Client: How does a nanobody grip a patch of leucine, valine, alanine and proline, with exposed backbone within it and charged residues at its edges? My target is a DUF1236 domain-containing protein from an Alphaproteobacteria bacterium.

The target sequence is: MRAAFSLAGLALLLGPAQAQDTKLTIQPGHGKVIQEYVVTERVQPVTVTIPLEIGATIPDGLKLAPVPLGMVAKVPEVRNYEYFVAGSKVVFVEPYTRKILQIVQ

The starting nanobody, numbered sequentially rather than by an antibody scheme, is: EVQLQESGGGLVQAGGSLRLSCAASGSPISGSDNGWYRQAPGKQREVVAVIFSDGSAFYVDSVKGRFTISRDNAKNTVYLQMNSLKPEDTAVYYCNVEWYDGELRTEWGKGTLVTVSS

A model of the two together, with the target as the first chain:
């Protein structure tokens, strides 16, 4: 008896793409909170060679960090994303697609 | 240097309770901030609860009133008490620790699976 292994089970591995945000709205006043946090915590900026704009994809070589727990409490809308600092900009990134959701300057 | 191991996950029926533990080794977690996150299949990882070094706590709205984060510094362990569980709480639960050592440092646990059946 030959077991016919249907490829129907493969659909589970190719199920819905991760439900990913494409835009992030920063609440009024929270941009200043974010900027003060990264200065106070001395977050090290990274050098980037790509244009920084919403929807751009961050290359795999650039290390992203989870939003810090202290920022999560003060700015809950950013809590599930990753981020980096480039120059004076704080850049929030969707962690699975690595696309820029928002830039705070 | 810090290693974290979650435990206490399992299968539970809706309305039930579980207590997750996050045991730290290598360094004390006193003076650190600790978080619990979860990731459901096909979804992004999300923060669930945070306990800060001063003992204050933060909860996301979807778990507020049902989940309680706590820390036992003597056992070097962070807990997540989960009550009134719902199928939508099904996820792998991860803990982390953050501390400042000239820069912000983070370490993550390996995760523990929680399955809530209807």

Consultant: It has to cover the greasy surface without stranding polar groups away from water. Every structure and binding effect I describe is computed, not measured.

Client: Take D33E, G35D and Y100W together. The binder's Asp33 rests on target Leu69, Gly35 grazes it, and Tyr100 brushes target Glu41 and Arg42.

Consultant: That mutant is predicted to bind far more weakly. It has no reliable pose, and this comparison cannot separate the three swaps.

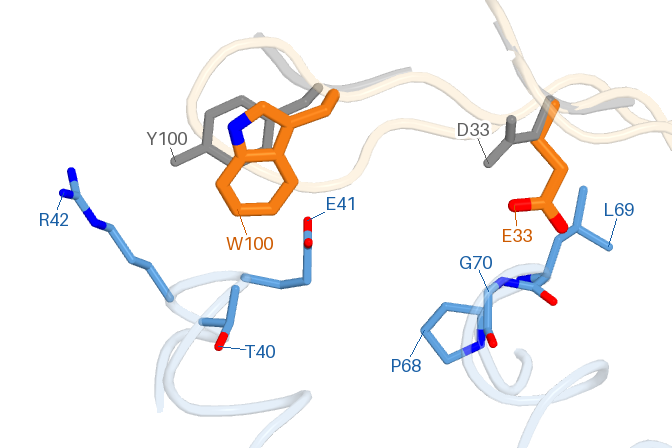
D33E and Y100W near target Leu69, Glu41 and Arg42, with old side chains gray, new ones orange and target residues blue. Throughout, dashed lines are the polar contacts of just the one model drawn; the text follows the consensus of the predictions, so the two can differ.

Client: What about D33I, F58Y and E98D? Besides Asp33's contact, binder Phe58 covers target Val72 and Ala73, while Glu98 touches target Pro68 and Leu69 and hydrogen-bonds to Leu69's backbone.

Consultant: It underperforms badly in silico, with no dependable placement. The shorter aspartate might miss that backbone, but the other swaps could be responsible.

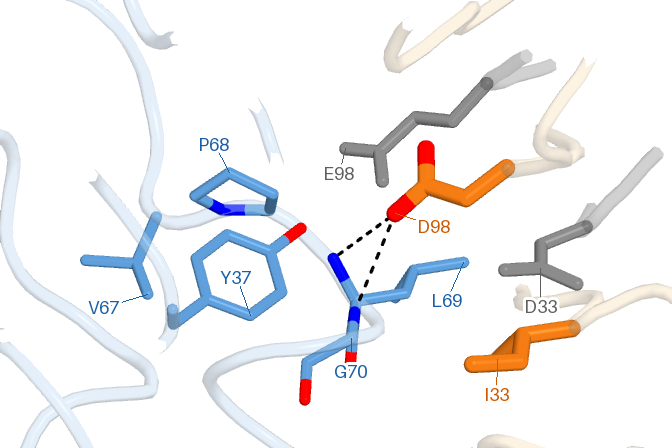
E98D and D33I near target Val67, Pro68 and Leu69.

Client: And D33K alone, in CDR1 against target Leu69?

Consultant: It is predicted to be severely damaging, leaving the docking uncertain. Lysine reverses the charge and adds length, and either may be unwelcome beside that leucine.

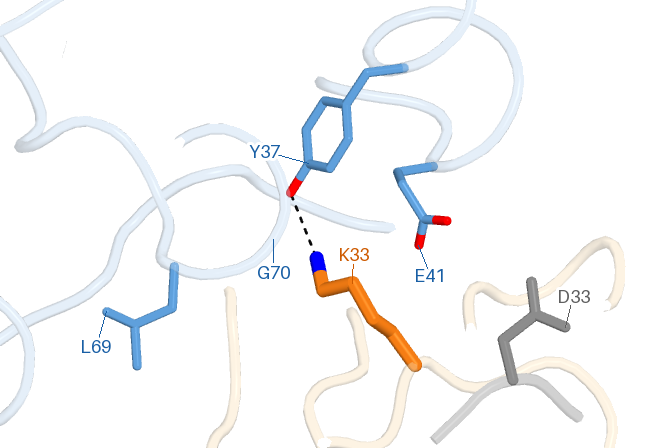
D33K near target Leu69, Gly70 and Glu41.

Client: What does G35D do by itself? That glycine only skims target Leu69.

Consultant: It is expected to hurt greatly, and no clear pose emerges. Glycine may leave a hollow for the leucine, which a carboxylate would crowd.

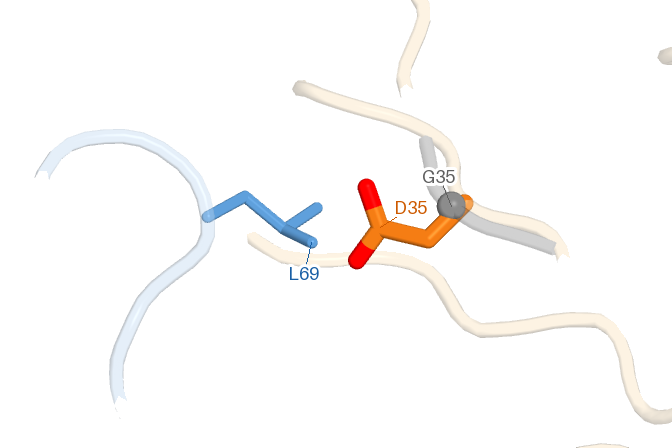
G35D beside target Leu69.

Client: How does F58A fare, removing the CDR2 ring from target Val72 and Ala73?

Consultant: This is a much poorer predicted binder, without a settled orientation. A methyl group probably covers too little of that helical surface.

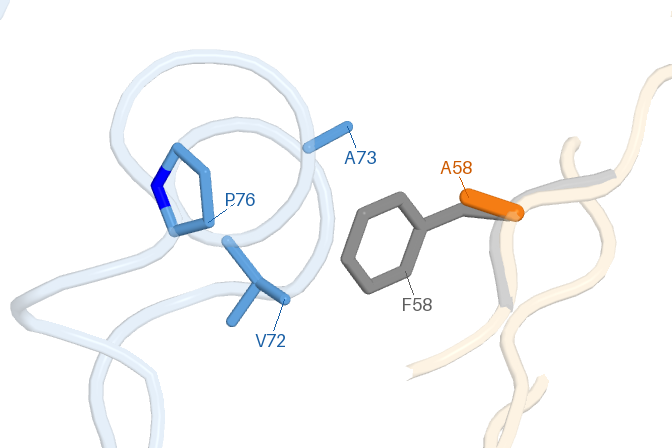
F58A near target Val72, Ala73 and Pro76.

Client: In CDR3, Leu104 lies against target Pro68. What about L104Y?

Consultant: The mutant is predicted to bind much more weakly, and its position is unresolved. Rings often stack well on proline, but this one may not fit the space leucine occupies.

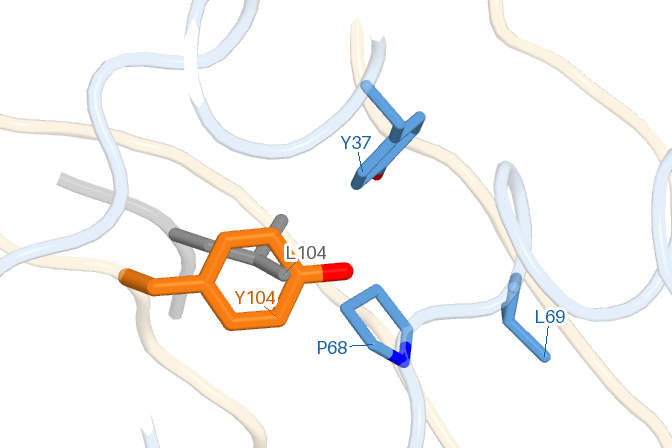
L104Y near target Pro68 and Leu69.

Client: And L104G, taking the side chain off Pro68 altogether?

Consultant: That is expected to hurt heavily, with no trustworthy complex. Glycine offers little to pack against proline and may also loosen the loop.

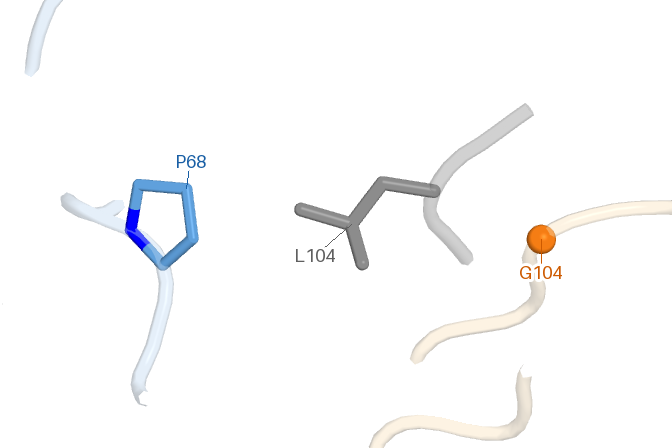
L104G beside target Pro68.

Client: Suppose I combine D33V, F52I and L104M. Asp33 and Leu104 meet target Leu69 and Pro68, and binder Phe52 spans target Leu69, Gly70 and Ala73.

Consultant: The combination is predicted to be very damaging and docks unconvincingly. All three replacements are hydrophobic, so greasiness alone seems insufficient, though no single swap can be blamed.

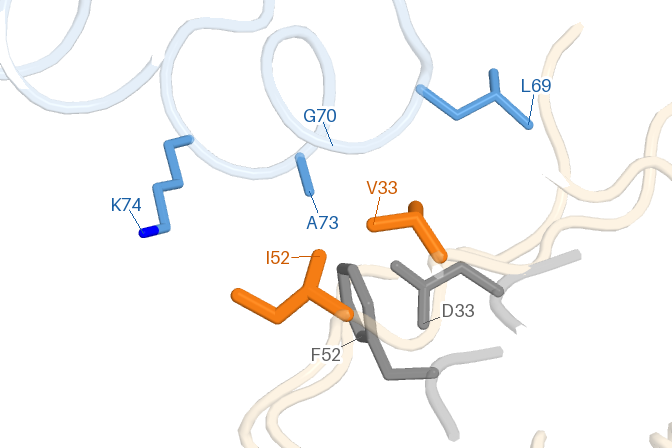
F52I and D33V near target Leu69, Gly70 and Ala73.

Client: Could G35F make more of the glycine's faint contact with target Leu69?

Consultant: It is a far poorer predicted binder, lacking a firm pose. Since both aspartate and phenylalanine fare badly, I suspect a shortage of room.

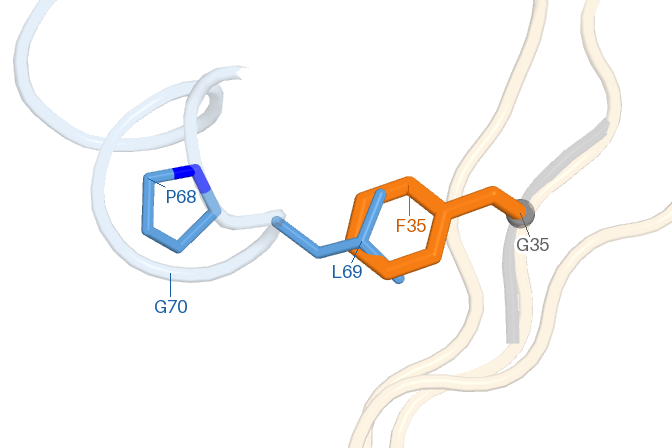
G35F near target Pro68, Leu69 and Gly70.

Client: What about F58L, keeping a hydrophobic group over target Val72 and Ala73?

Consultant: It underperforms by a wide margin in silico, and its placement is doubtful. Taken with the alanine result, this suggests that a broad, flat ring suits the helix.

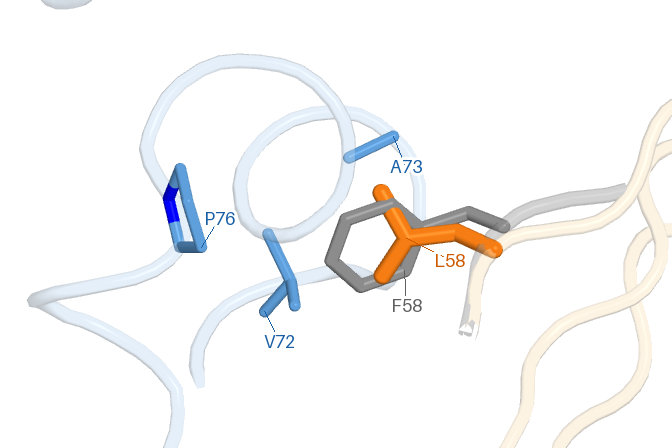
F58L near target Val72, Ala73 and Pro76.

Client: L104N puts an amide where leucine touches target Pro68. How does that go?

Consultant: It is predicted to be strongly damaging, with no credible pose. Asparagine is roughly leucine's shape but polar, so this spot probably needs both the right size and a nonpolar surface.

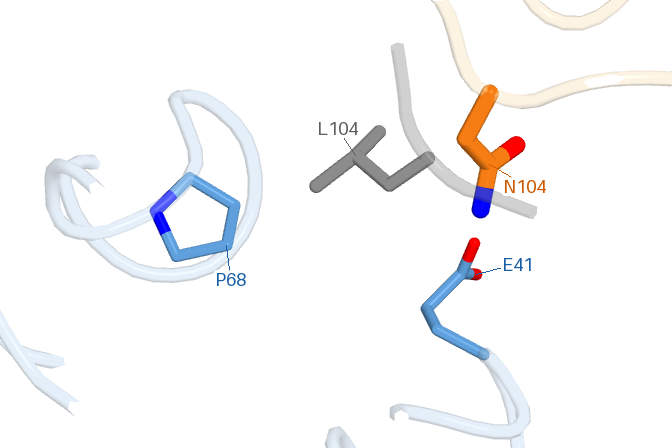
L104N near target Pro68 and Glu41.

Client: Consider E98Q in CDR3. The glutamate contacts target Pro68 and Leu69 and hydrogen-bonds to the latter's backbone.

Consultant: This mutant is predicted to bind more tightly and becomes the current lead. Gln98 keeps those contacts and adds a hydrogen bond to the backbone of target Val67. An amide can donate as well as accept, and it avoids burying a charge, which probably suits this stretch.

The pose also shifts. The backbone of binder Arg45 now bonds to target Arg79 and Asn80, and binder Glu103 forms a salt bridge with target Lys63. In exchange, binder Gln44 leaves target Tyr96, Val47 loses its backbone bond to target Asn80, and Phe58 slips off target Val72.

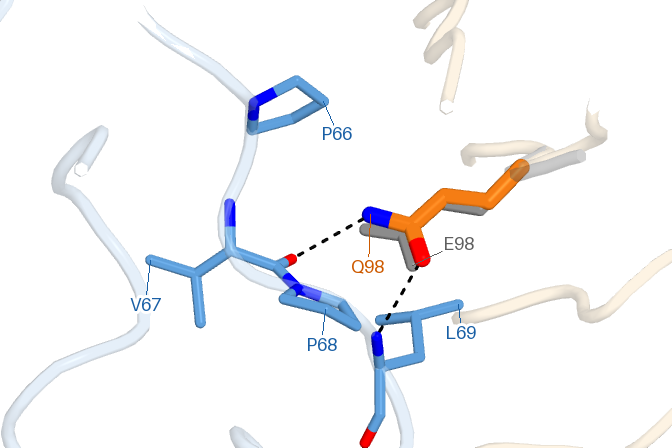
E98Q near target Pro66, Val67, Pro68 and Leu69.

Client: On that lead, what does G35F do? The glycine still just grazes target Leu69.

Consultant: It is expected to hurt substantially, and the docking becomes unreliable. The shifted pose apparently leaves no more room for a ring.

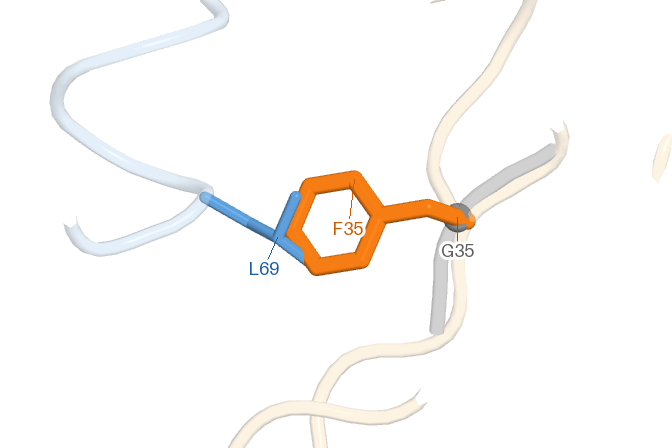
G35F beside target Leu69.

Client: How about D54G, F58Y and T106S? Binder Asp54 has no lasting target contact, Phe58 sits on target Ala73, and Thr106 touches target Pro66.

Consultant: This mutant outperforms the current lead in silico and replaces it, carrying all three swaps forward. Tyr58 stays on Ala73, Ser106 stays on Pro66, and Gly54 makes no steady contact. Tyrosine preserves the ring, but the contacts neither explain the gain nor show which swap supplies it.

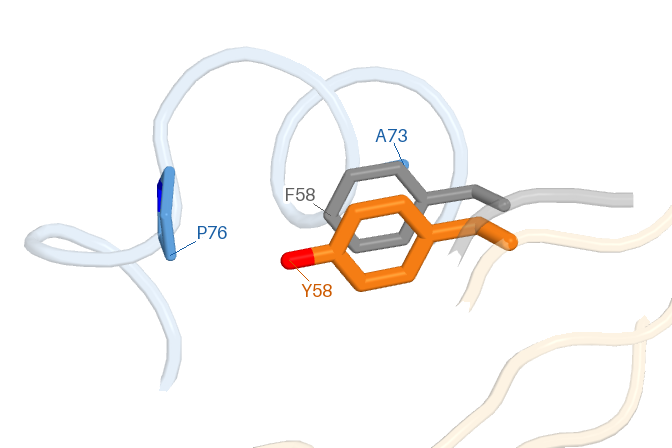
F58Y near target Ala73 and Pro76.

Client: Then take Y58I, R105H and S106I. Binder Tyr58 covers target Ala73, while Arg105 skims target Pro66 and Ser106 rests on it.

Consultant: That is a much poorer predicted binder, with no stable placement. Losing the ring fits the earlier results at position 58, although the CDR3 swaps may contribute.

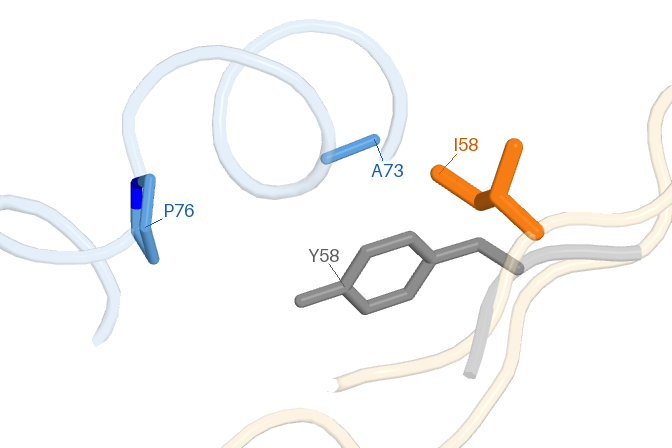
Y58I near target Ala73 and Pro76.

Client: What of N34V in CDR1, where the asparagine hardly reaches target Leu69?

Consultant: It is predicted to be advantageous, so this mutant is now the current lead. Val34 touches Leu69 just as lightly, so contacts do not account for the result. Valine favors beta strands and might steady the binder's own structure.

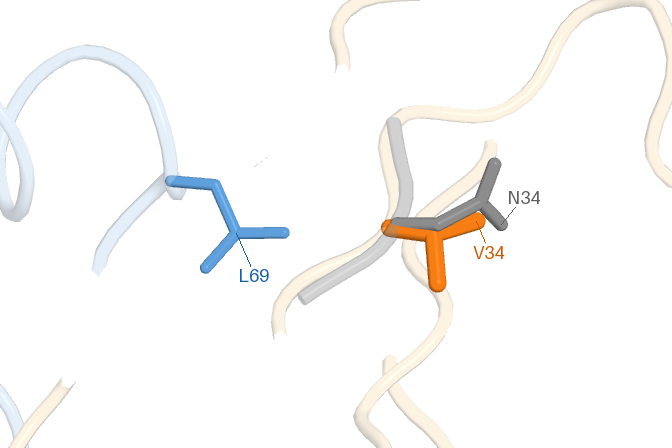
N34V beside target Leu69.

Client: With Val34 next door, how does G35D fare at that glancing contact with target Leu69?

Consultant: It is predicted to bind far more weakly, with no convincing pose. Crowding still seems likely, perhaps compounded by a buried charge.

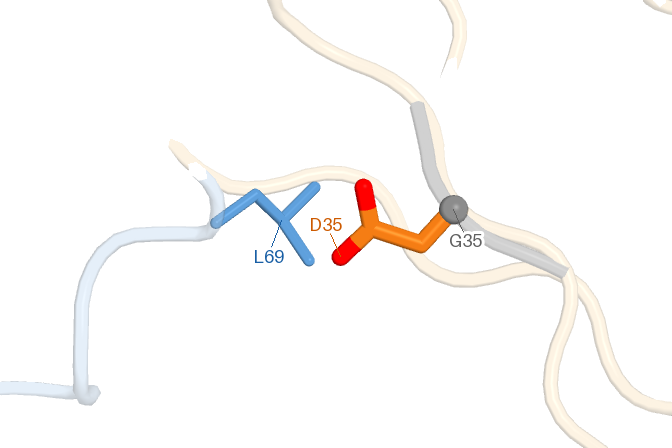
G35D beside target Leu69.

Client: And F52Q, Y58G and L104F? Binder Phe52 covers target Leu69 and Gly70, Tyr58 meets Ala73, and Leu104 lies across Pro66 and Pro68.

Consultant: Together they are expected to hurt severely, leaving the complex ill defined. Three packing residues change at once, so their individual costs are unknown.

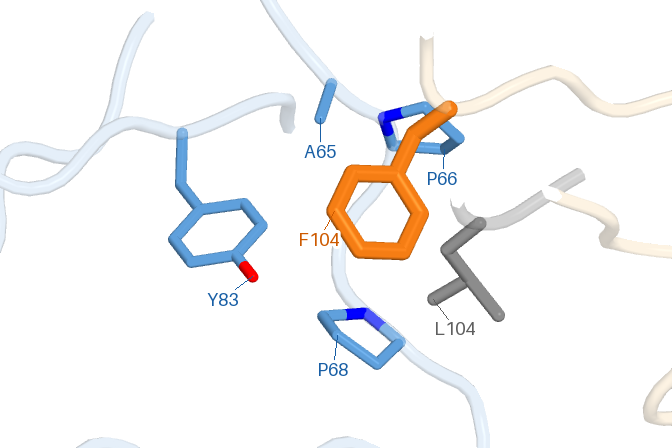
L104F near target Pro66, Pro68 and Tyr83.

Client: Which design comes out best overall?

Consultant: The one carrying N34V, D54G, F58Y, E98Q and T106S. It is a far better predicted binder than the start, with a confidently modelled interface.

Its sequence is: EVQLQESGGGLVQAGGSLRLSCAASGSPISGSDVGWYRQAPGKQREVVAVIFSGGSAYYVDSVKGRFTISRDNAKNTVYLQMNSLKPEDTAVYYCNVQWYDGELRSEWGKGTLVTVSS

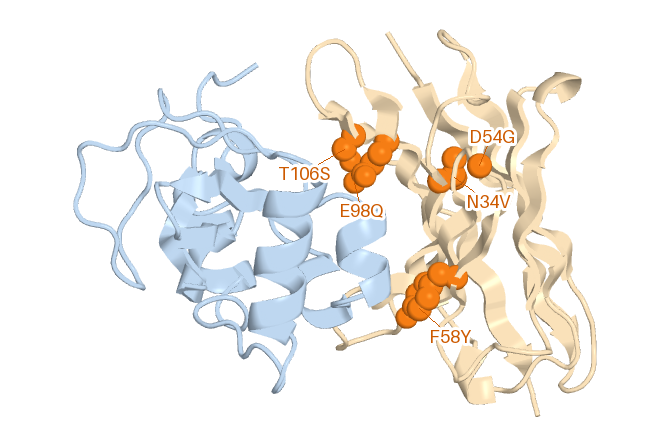
The whole final complex, with the target pale blue, the binder pale orange and side chains differing from the start as orange spheres.

Client: So what does this target want from a binder?

Consultant: The predictions favor a close fit around target Leu69, supplied by binder Asp33, Tyr37, Val50 and Phe52, with glycine at 35 apparently leaving space. They favor a neutral amide at 98 for the backbone of target Val67 and Leu69, an aromatic ring at 58 over Ala73, and leucine at 104 across Pro66 and Pro68. Valine at 34 is also preferred, perhaps indirectly.

Polar contacts line the modelled rim, though no swap tests them. Binder Gln44 bonds to target Asp21 and Arg79, and Arg45 to Arg79 and Asn80, while Glu46 and Glu103 form salt bridges with target Arg79 and Lys63, respectively.

The predictions argue against lysine at 33, bulk or charge at 35, losing the ring at 58, and tyrosine, glycine or asparagine at 104.